# Editing a minibinder against a catalase-related domain

A phenylalanine on a loop between helices stands out in this site, a mostly helical surface of leucines and other nonpolar residues mixed with polar side chains. The target is a catalase-related domain-containing protein from Xanthobacter autotrophicus.

Target sequence: MSASDAERYNHRIGNDDFSQPRALFELFDAGQRARLYANLAAGMYGIPQEIADRQIALFTQVHPEYGAGVRAALEHETRQKAAETAQQQKMPGGPVAAE

Starting binder, 75 residues: SMDEEMASLFVLLFKKSGKDSIELFRIIIQETLKAAGMPPKAREKADRIVELLVKNPGKSDEELEEIVLKIIREN

A model of the two together, with the target as the first chain:
């Protein structure tokens, strides 16, 4: 650990790179966070795993709950898309939109 | 107030992201603006922010944040 002994300096004096982004996350309420996670997961679906993992690691550096929330939502989206595909293969007459 | 924190997030993500992440970055900007309750121009603002950041690679974080903040605040 390196307060005054931190490497000089990948960080801005008086704040690290993540201070303001963390403040943003903390300003969101639970509804905003839930929408953010769901919206990001929908947009991230289908992106190469390597890219998604790097992005989630950045969110985790901003705040652990941010990274965890996005990952959980992406896993949920992936399961939901898989279920929709399986459902459509079994339903001869019409699509069922999963909600 | 939240505008300034969003500008900081977007510049951070741009600086940490590789070229292979530009489409994802655009999505992140758009969806963050929408989650913050932004007006119906979130998509256009996200496109403009990406373009401006890509076109100004030599600017400091503070300069980029100021530019991004102006776009976030446009009506």

The binder meets the site mainly through its first two helices and the loop joining them. Each candidate is made from the running best and compared with it, and edits always refer to binder residues. All structures and binding effects here are computed, and none is measured.

## 1. I27L and E31Q

Predicted binding improves after I27L and E31Q. On helix 2, the new leucine keeps the isoleucine's contact with target G43 and also reaches target L40. The glutamine preserves the glutamate's hydrogen bond to target N39 and likewise touches L40. Fuller coverage of that leucine may explain the gain, though this pairing cannot show which edit matters. Both are carried forward.

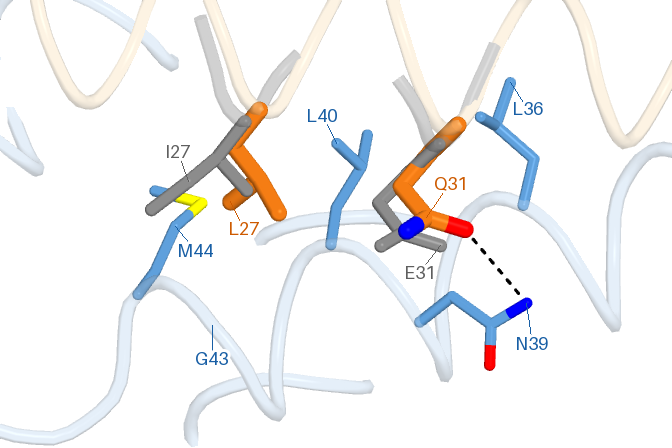
I27L and E31Q near target N39, L40 and G43, with old side chains gray, new ones orange and target residues blue. The close-ups each come from a single predicted structure, whose polar contacts are dashed; the discussion ignores those that don't recur across predictions.

## 2. L24A

Carrying L24A, the binder is predicted to attach far less firmly. Its leucine on helix 2 rests against target M44 and Q55, whereas alanine only grazes target I47, I51 and Q55. A methyl group probably leaves this largely nonpolar space underfilled, and the leucine stays.

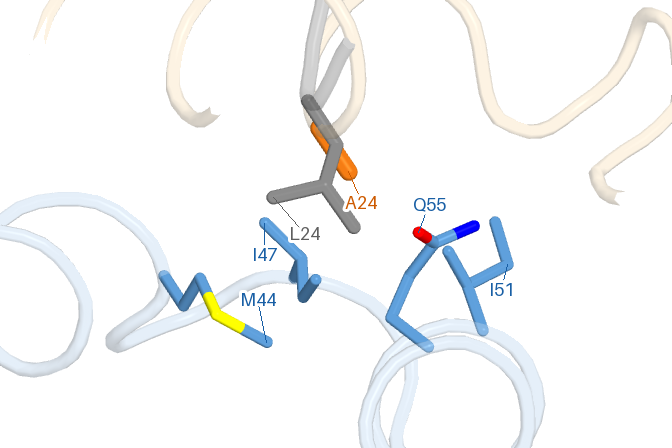
L24A among target M44, I47, I51 and Q55.

## 3. E5S

E5S, placed in the running best, shifts computed binding unfavorably. The glutamate on helix 1 lies along target Q20, A23 and L24, but serine reaches only the last of these. Binder S8 also loses target P21. Length seems to count here, since even a charged side chain can offer its methylene groups for packing. The edit is dropped.

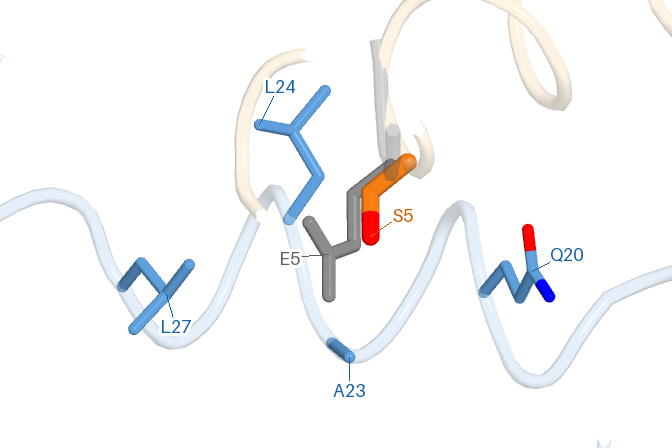
E5S beside target Q20, A23 and L24.

## 4. I28M

With I28M, the binder is expected to bind much less tightly. The isoleucine on helix 2 sits against target L40, Q55 and F59. With methionine, no reliable bound arrangement emerges, so there are no new contacts to read. A compact, branched side chain may fit this spot better than a long, flexible one. Isoleucine remains.

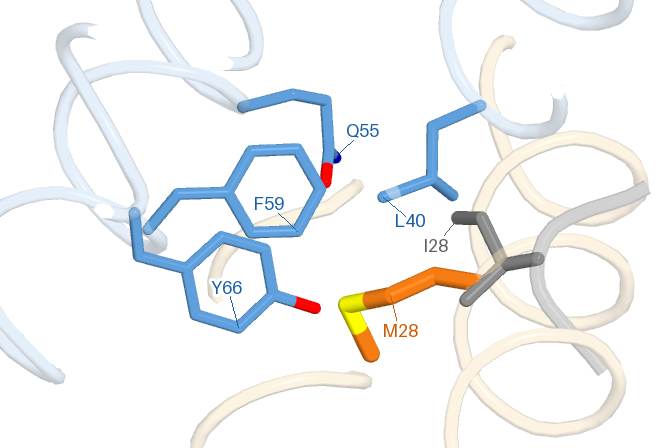
I28M with target L40, Q55, F59 and Y66.

## 5. M2A and Q31N

The binder bearing M2A and Q31N is predicted to stick worse than the running best. Methionine at the start of helix 1 covers target L24, L27 and F28, while alanine merely brushes the two leucines. Asparagine still touches target N39 but gives up the glutamine's hydrogen bond and its contact with target L40. Either shortening could be responsible, and neither is kept.

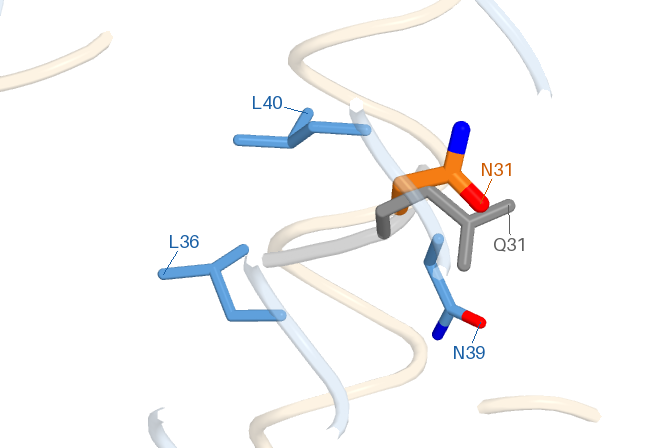
Q31N near target L36, N39 and L40.

## 6. D20L and Q31I

On the prediction, I'd call D20L with Q31I a heavy loser for binding. Leucine cannot make the loop aspartate's salt bridge with target R54, and the isoleucine side chain cannot hydrogen-bond to target N39. The complex has no dependable placement. Removing both polar partners is a plausible cause, but their shares are unknown. Both edits are discarded.

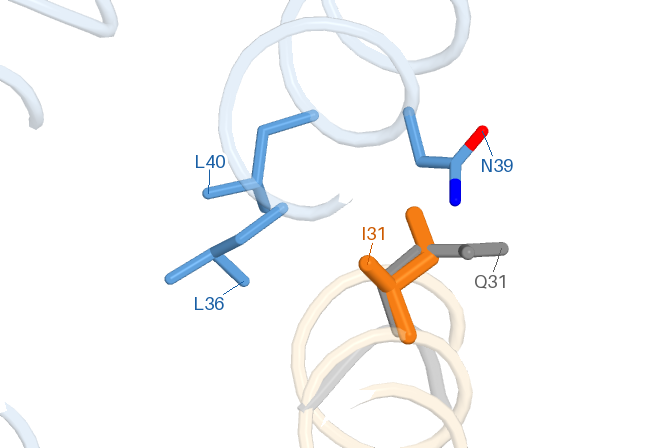
Q31I next to target L36, N39 and L40.

## 7. M2I and E5S

Modelled binding deteriorates sharply after M2I and E5S. Isoleucine keeps target L27 but loses the methionine's contacts with target L24 and F28. Serine gains a hydrogen bond to the backbone of target Q20, yet packs only against target L24. Because E5S alone costs less, the isoleucine's shorter reach probably adds to the loss. The running best stands.

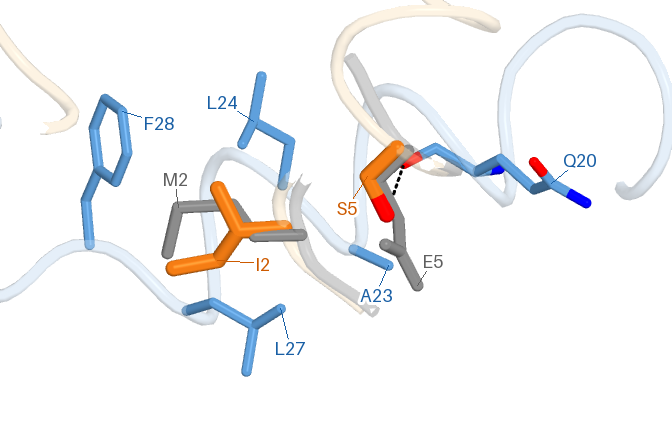
M2I and E5S along target Q20, A23, L24, L27 and F28.

## 8. D20E and L24S

Carrying D20E and L24S, the binder is expected to attach far less firmly. Its position on the target becomes too uncertain to describe. Glutamate retains the charge that pairs with target R54, while serine puts a small polar group where leucine meets target M44. The earlier alanine result makes L24S a likely culprit, though D20E cannot be cleared. Neither is retained.

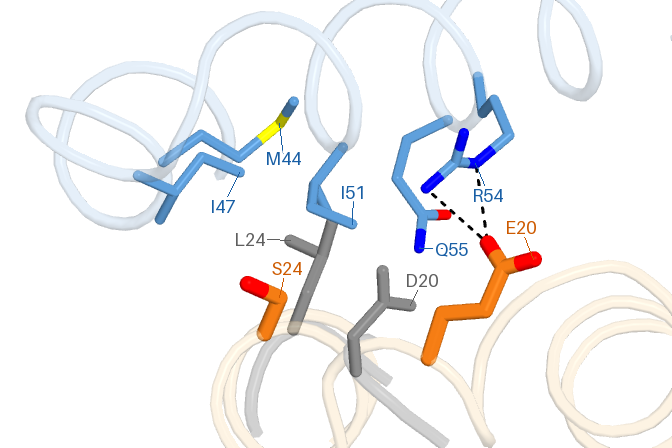
D20E and L24S near target M44, I51, R54 and Q55.

## 9. L9F

L9F leaves predicted binding about where it was. On helix 1, phenylalanine keeps the leucine's contacts with target P21 and L24 and extends to target Y66, while binder S8 slips off P21. There seems to be room for a ring, with no net benefit, so leucine stays.

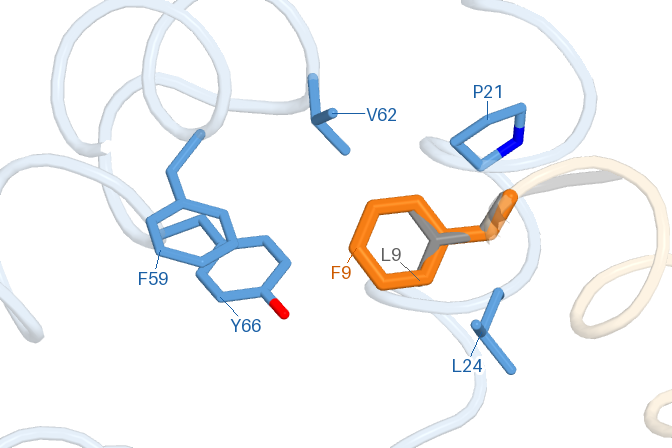
L9F among target P21, L24, F59 and Y66.

## 10. M6F

With M6F, the binder is expected to bind about as tightly. Methionine on helix 1 touches target L24, and phenylalanine adds target F28. Binder A35 loses F28 at the same time, so one contact may simply replace another. The edit is not adopted.

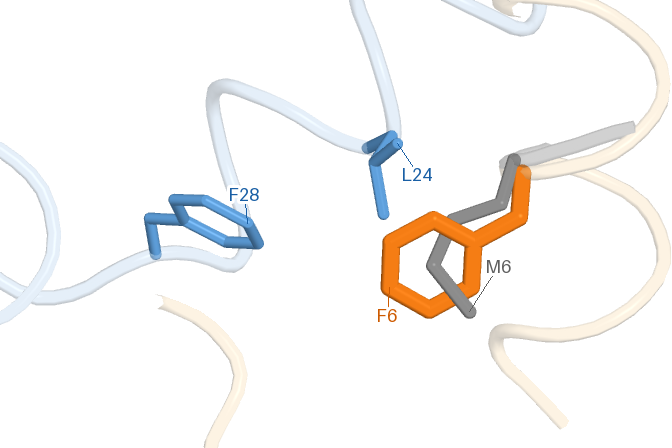
M6F by target L24 and F28, with the old binder laid onto the new pose.

## 11. T32I

The binder bearing T32I is predicted to stick far worse than the running best. Both side chains at this helix 2 position only skim target L24, F28, L36 and Y66. Elsewhere, binder L24 trades target M44 for I47, binder L27 loses target L40, and binder L12 gains target D17. The local contacts do not explain the loss, though the extra bulk may nudge the helix out of place. Threonine is kept.

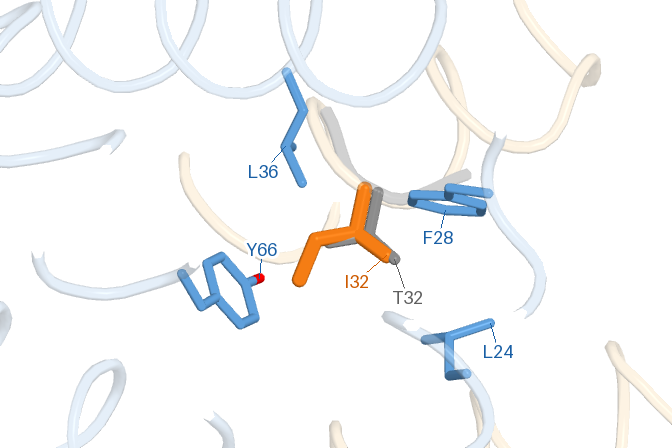
T32I facing target L24, F28, L36 and Y66.

## 12. A36R

I'd call A36R a predicted loser for binding. Alanine on helix 2 nestles against target F28, whereas arginine loses that contact and only grazes target Q32. Binder E5 also loses target A23. A small nonpolar group seems to suit the ring better than a long charged one, and alanine remains.

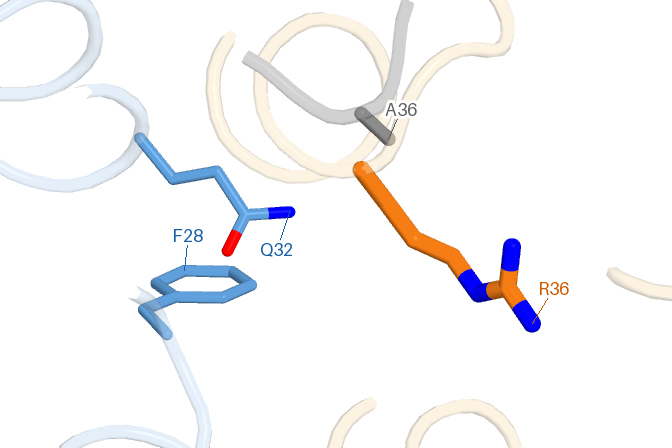
A36R beside target F28 and Q32.

## 13. S21Y

Predicted binding improves after S21Y. The loop serine's hydrogen bond to target R54 gives way to tyrosine packing against target I47 and I51, and binder K15 gains a salt bridge with target D17. Together these changes appear to outweigh the lost bond, although the ring's own share is unclear. S21Y joins the running best.

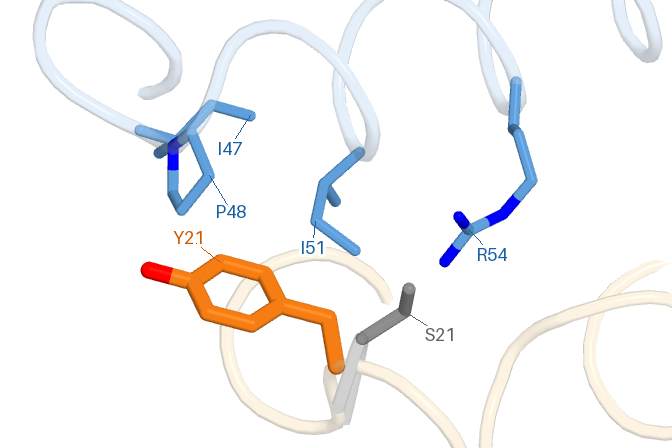
S21Y with target I47, P48, I51 and R54.

## 14. S17L and I29A

Carrying S17L and I29A, the binder is predicted to attach much less firmly. No trustworthy binding arrangement is found. Leucine removes the loop hydroxyl that hydrogen-bonds to target Q55. Binder I29 has no lasting target contact, though trimming it could affect the binder's own packing. The pair leaves these causes unresolved and is dropped.

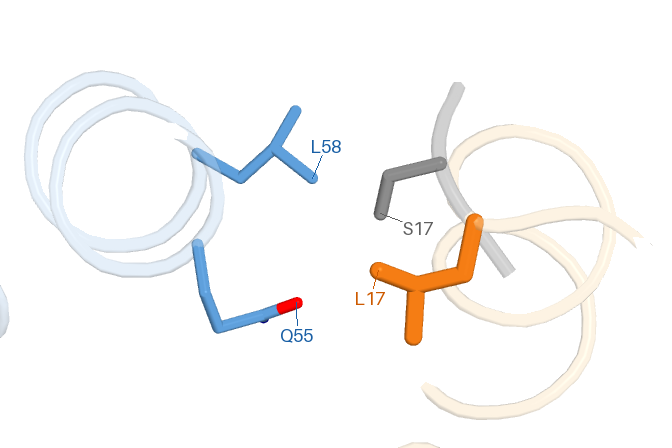
S17L near target Q55 and L58.

## 15. Q31E

Q31E, placed in the running best, leaves computed binding essentially unchanged. Glutamate makes the same hydrogen bond to target N39 and the same contacts with N39 and L40, while binder L13 picks up target F59. Charge seems to matter little here. Since this reverses E31Q at no clear cost, I27L is the likelier source of the first candidate's gain. Glutamine stays.

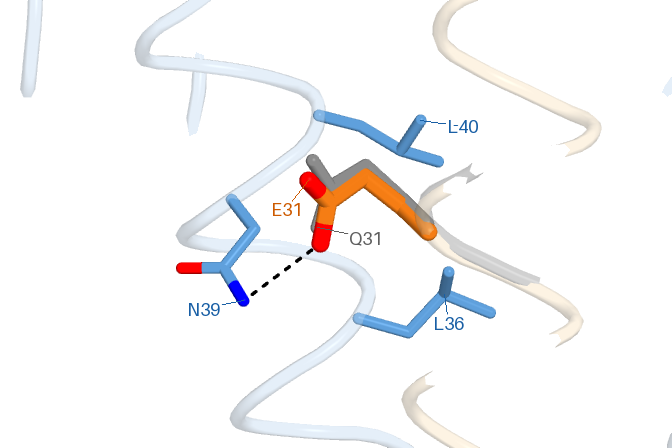
Q31E alongside target L36, N39 and L40.

## 16. S17L

With S17L alone, the binder is expected to bind far less tightly. Leucine lies against target Q55 and L58 but forfeits the serine's hydrogen bond to Q55. Binder L13 loses target L58, and the bridge from binder K15 to target D17 disappears. This spot appears to need a small polar residue, and S17L could by itself account for the loss seen alongside I29A. Serine is retained.

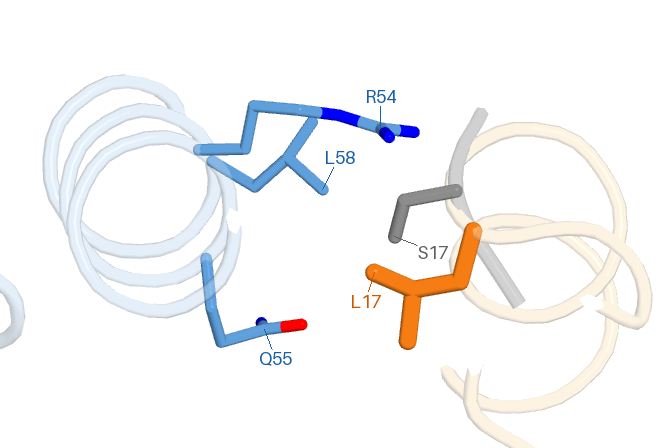
S17L by target R54, Q55 and L58.

## 17. E4Q

The binder bearing E4Q is predicted to stick about as well as the running best. The glutamate on helix 1 has no persistent target contact, and glutamine only brushes target Q20. Removing a charge at the rim seems to change little, so the edit is not taken up.

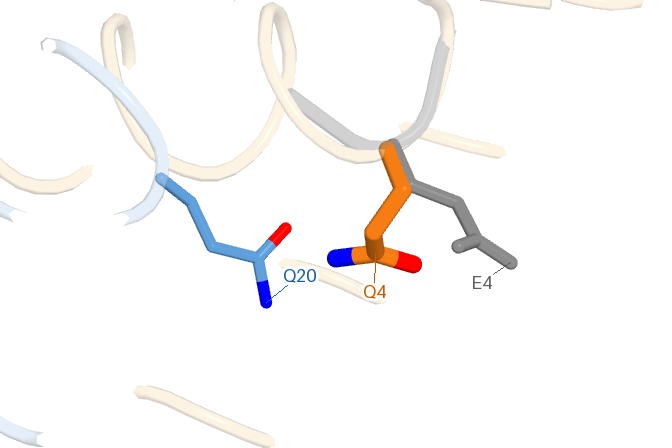
E4Q near target Q20.

## 18. K41S

I'd call K41S neutral for predicted binding. Neither lysine nor serine holds a contact with the target from this loop position, which fits the lack of effect. Lysine stays.

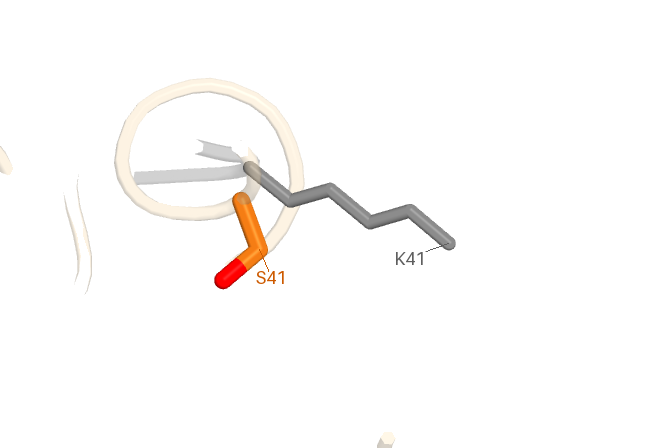
K41S, with no target residue close enough to be drawn.

## 19. Y21F

Modelled binding deteriorates greatly after Y21F. Phenylalanine touches target I47 and I51 just as tyrosine does, but binder K15 loses its salt bridge with target D17. Ring packing alone is apparently insufficient. The hydroxyl may help position the loop, though the contacts show no partner for it and do not explain so large a drop. Tyrosine is kept.

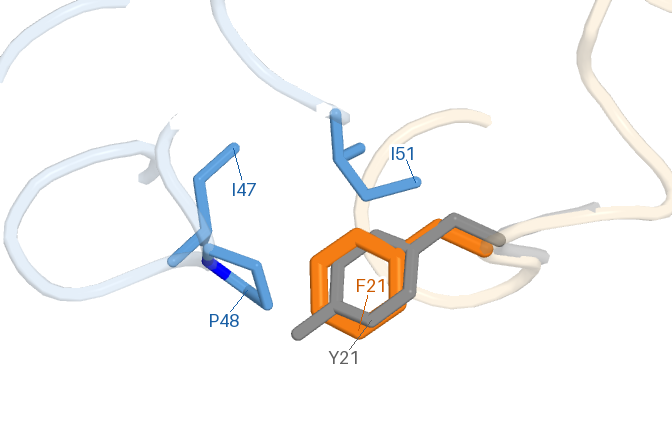
Y21F against target I47, P48 and I51.

## The resulting design

The overall best is candidate 13, carrying S21Y, I27L and E31Q. Its predicted binding is far better than that of the starting design, and its interface is modelled with confidence.

Final sequence: SMDEEMASLFVLLFKKSGKDYIELFRLIIQQTLKAAGMPPKAREKADRIVELLVKNPGKSDEELEEIVLKIIREN

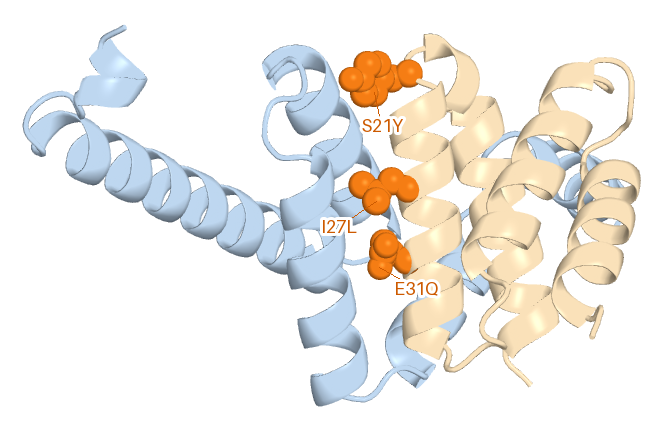
The whole final complex, with the target pale blue, the binder pale orange and the side chains changed by S21Y, I27L and E31Q as orange spheres.

## What this target wants

The predictions favor well-fitted nonpolar side chains on helix 2: binder L24 against target M44, binder I28 against target L40 and F59, and probably leucine at 27 over target L40 and G43. Binder position 31 takes glutamine or glutamate, either of which hydrogen-bonds to target N39.

On helix 1, they favor reach, with E5 and probably M2 covering the patch around target L24. Phenylalanine is tolerated at binder positions 6 and 9 without gain, and the edits at 4 and 41 make little difference.

In the connecting loop, they favor serine at 17, bonded to target Q55, and tyrosine at 21, against target I47 and I51. The salt bridge from binder K15 to target D17 accompanies the best design. Binder D20 is changed only in pairs, so its importance remains open.

The predictions argue against shrinking binder positions 5 or 24, and against leucine at 17, phenylalanine at 21, methionine at 28, isoleucine at 32 and arginine at 36. Added hydrophobicity alone is no guide to better predicted binding here.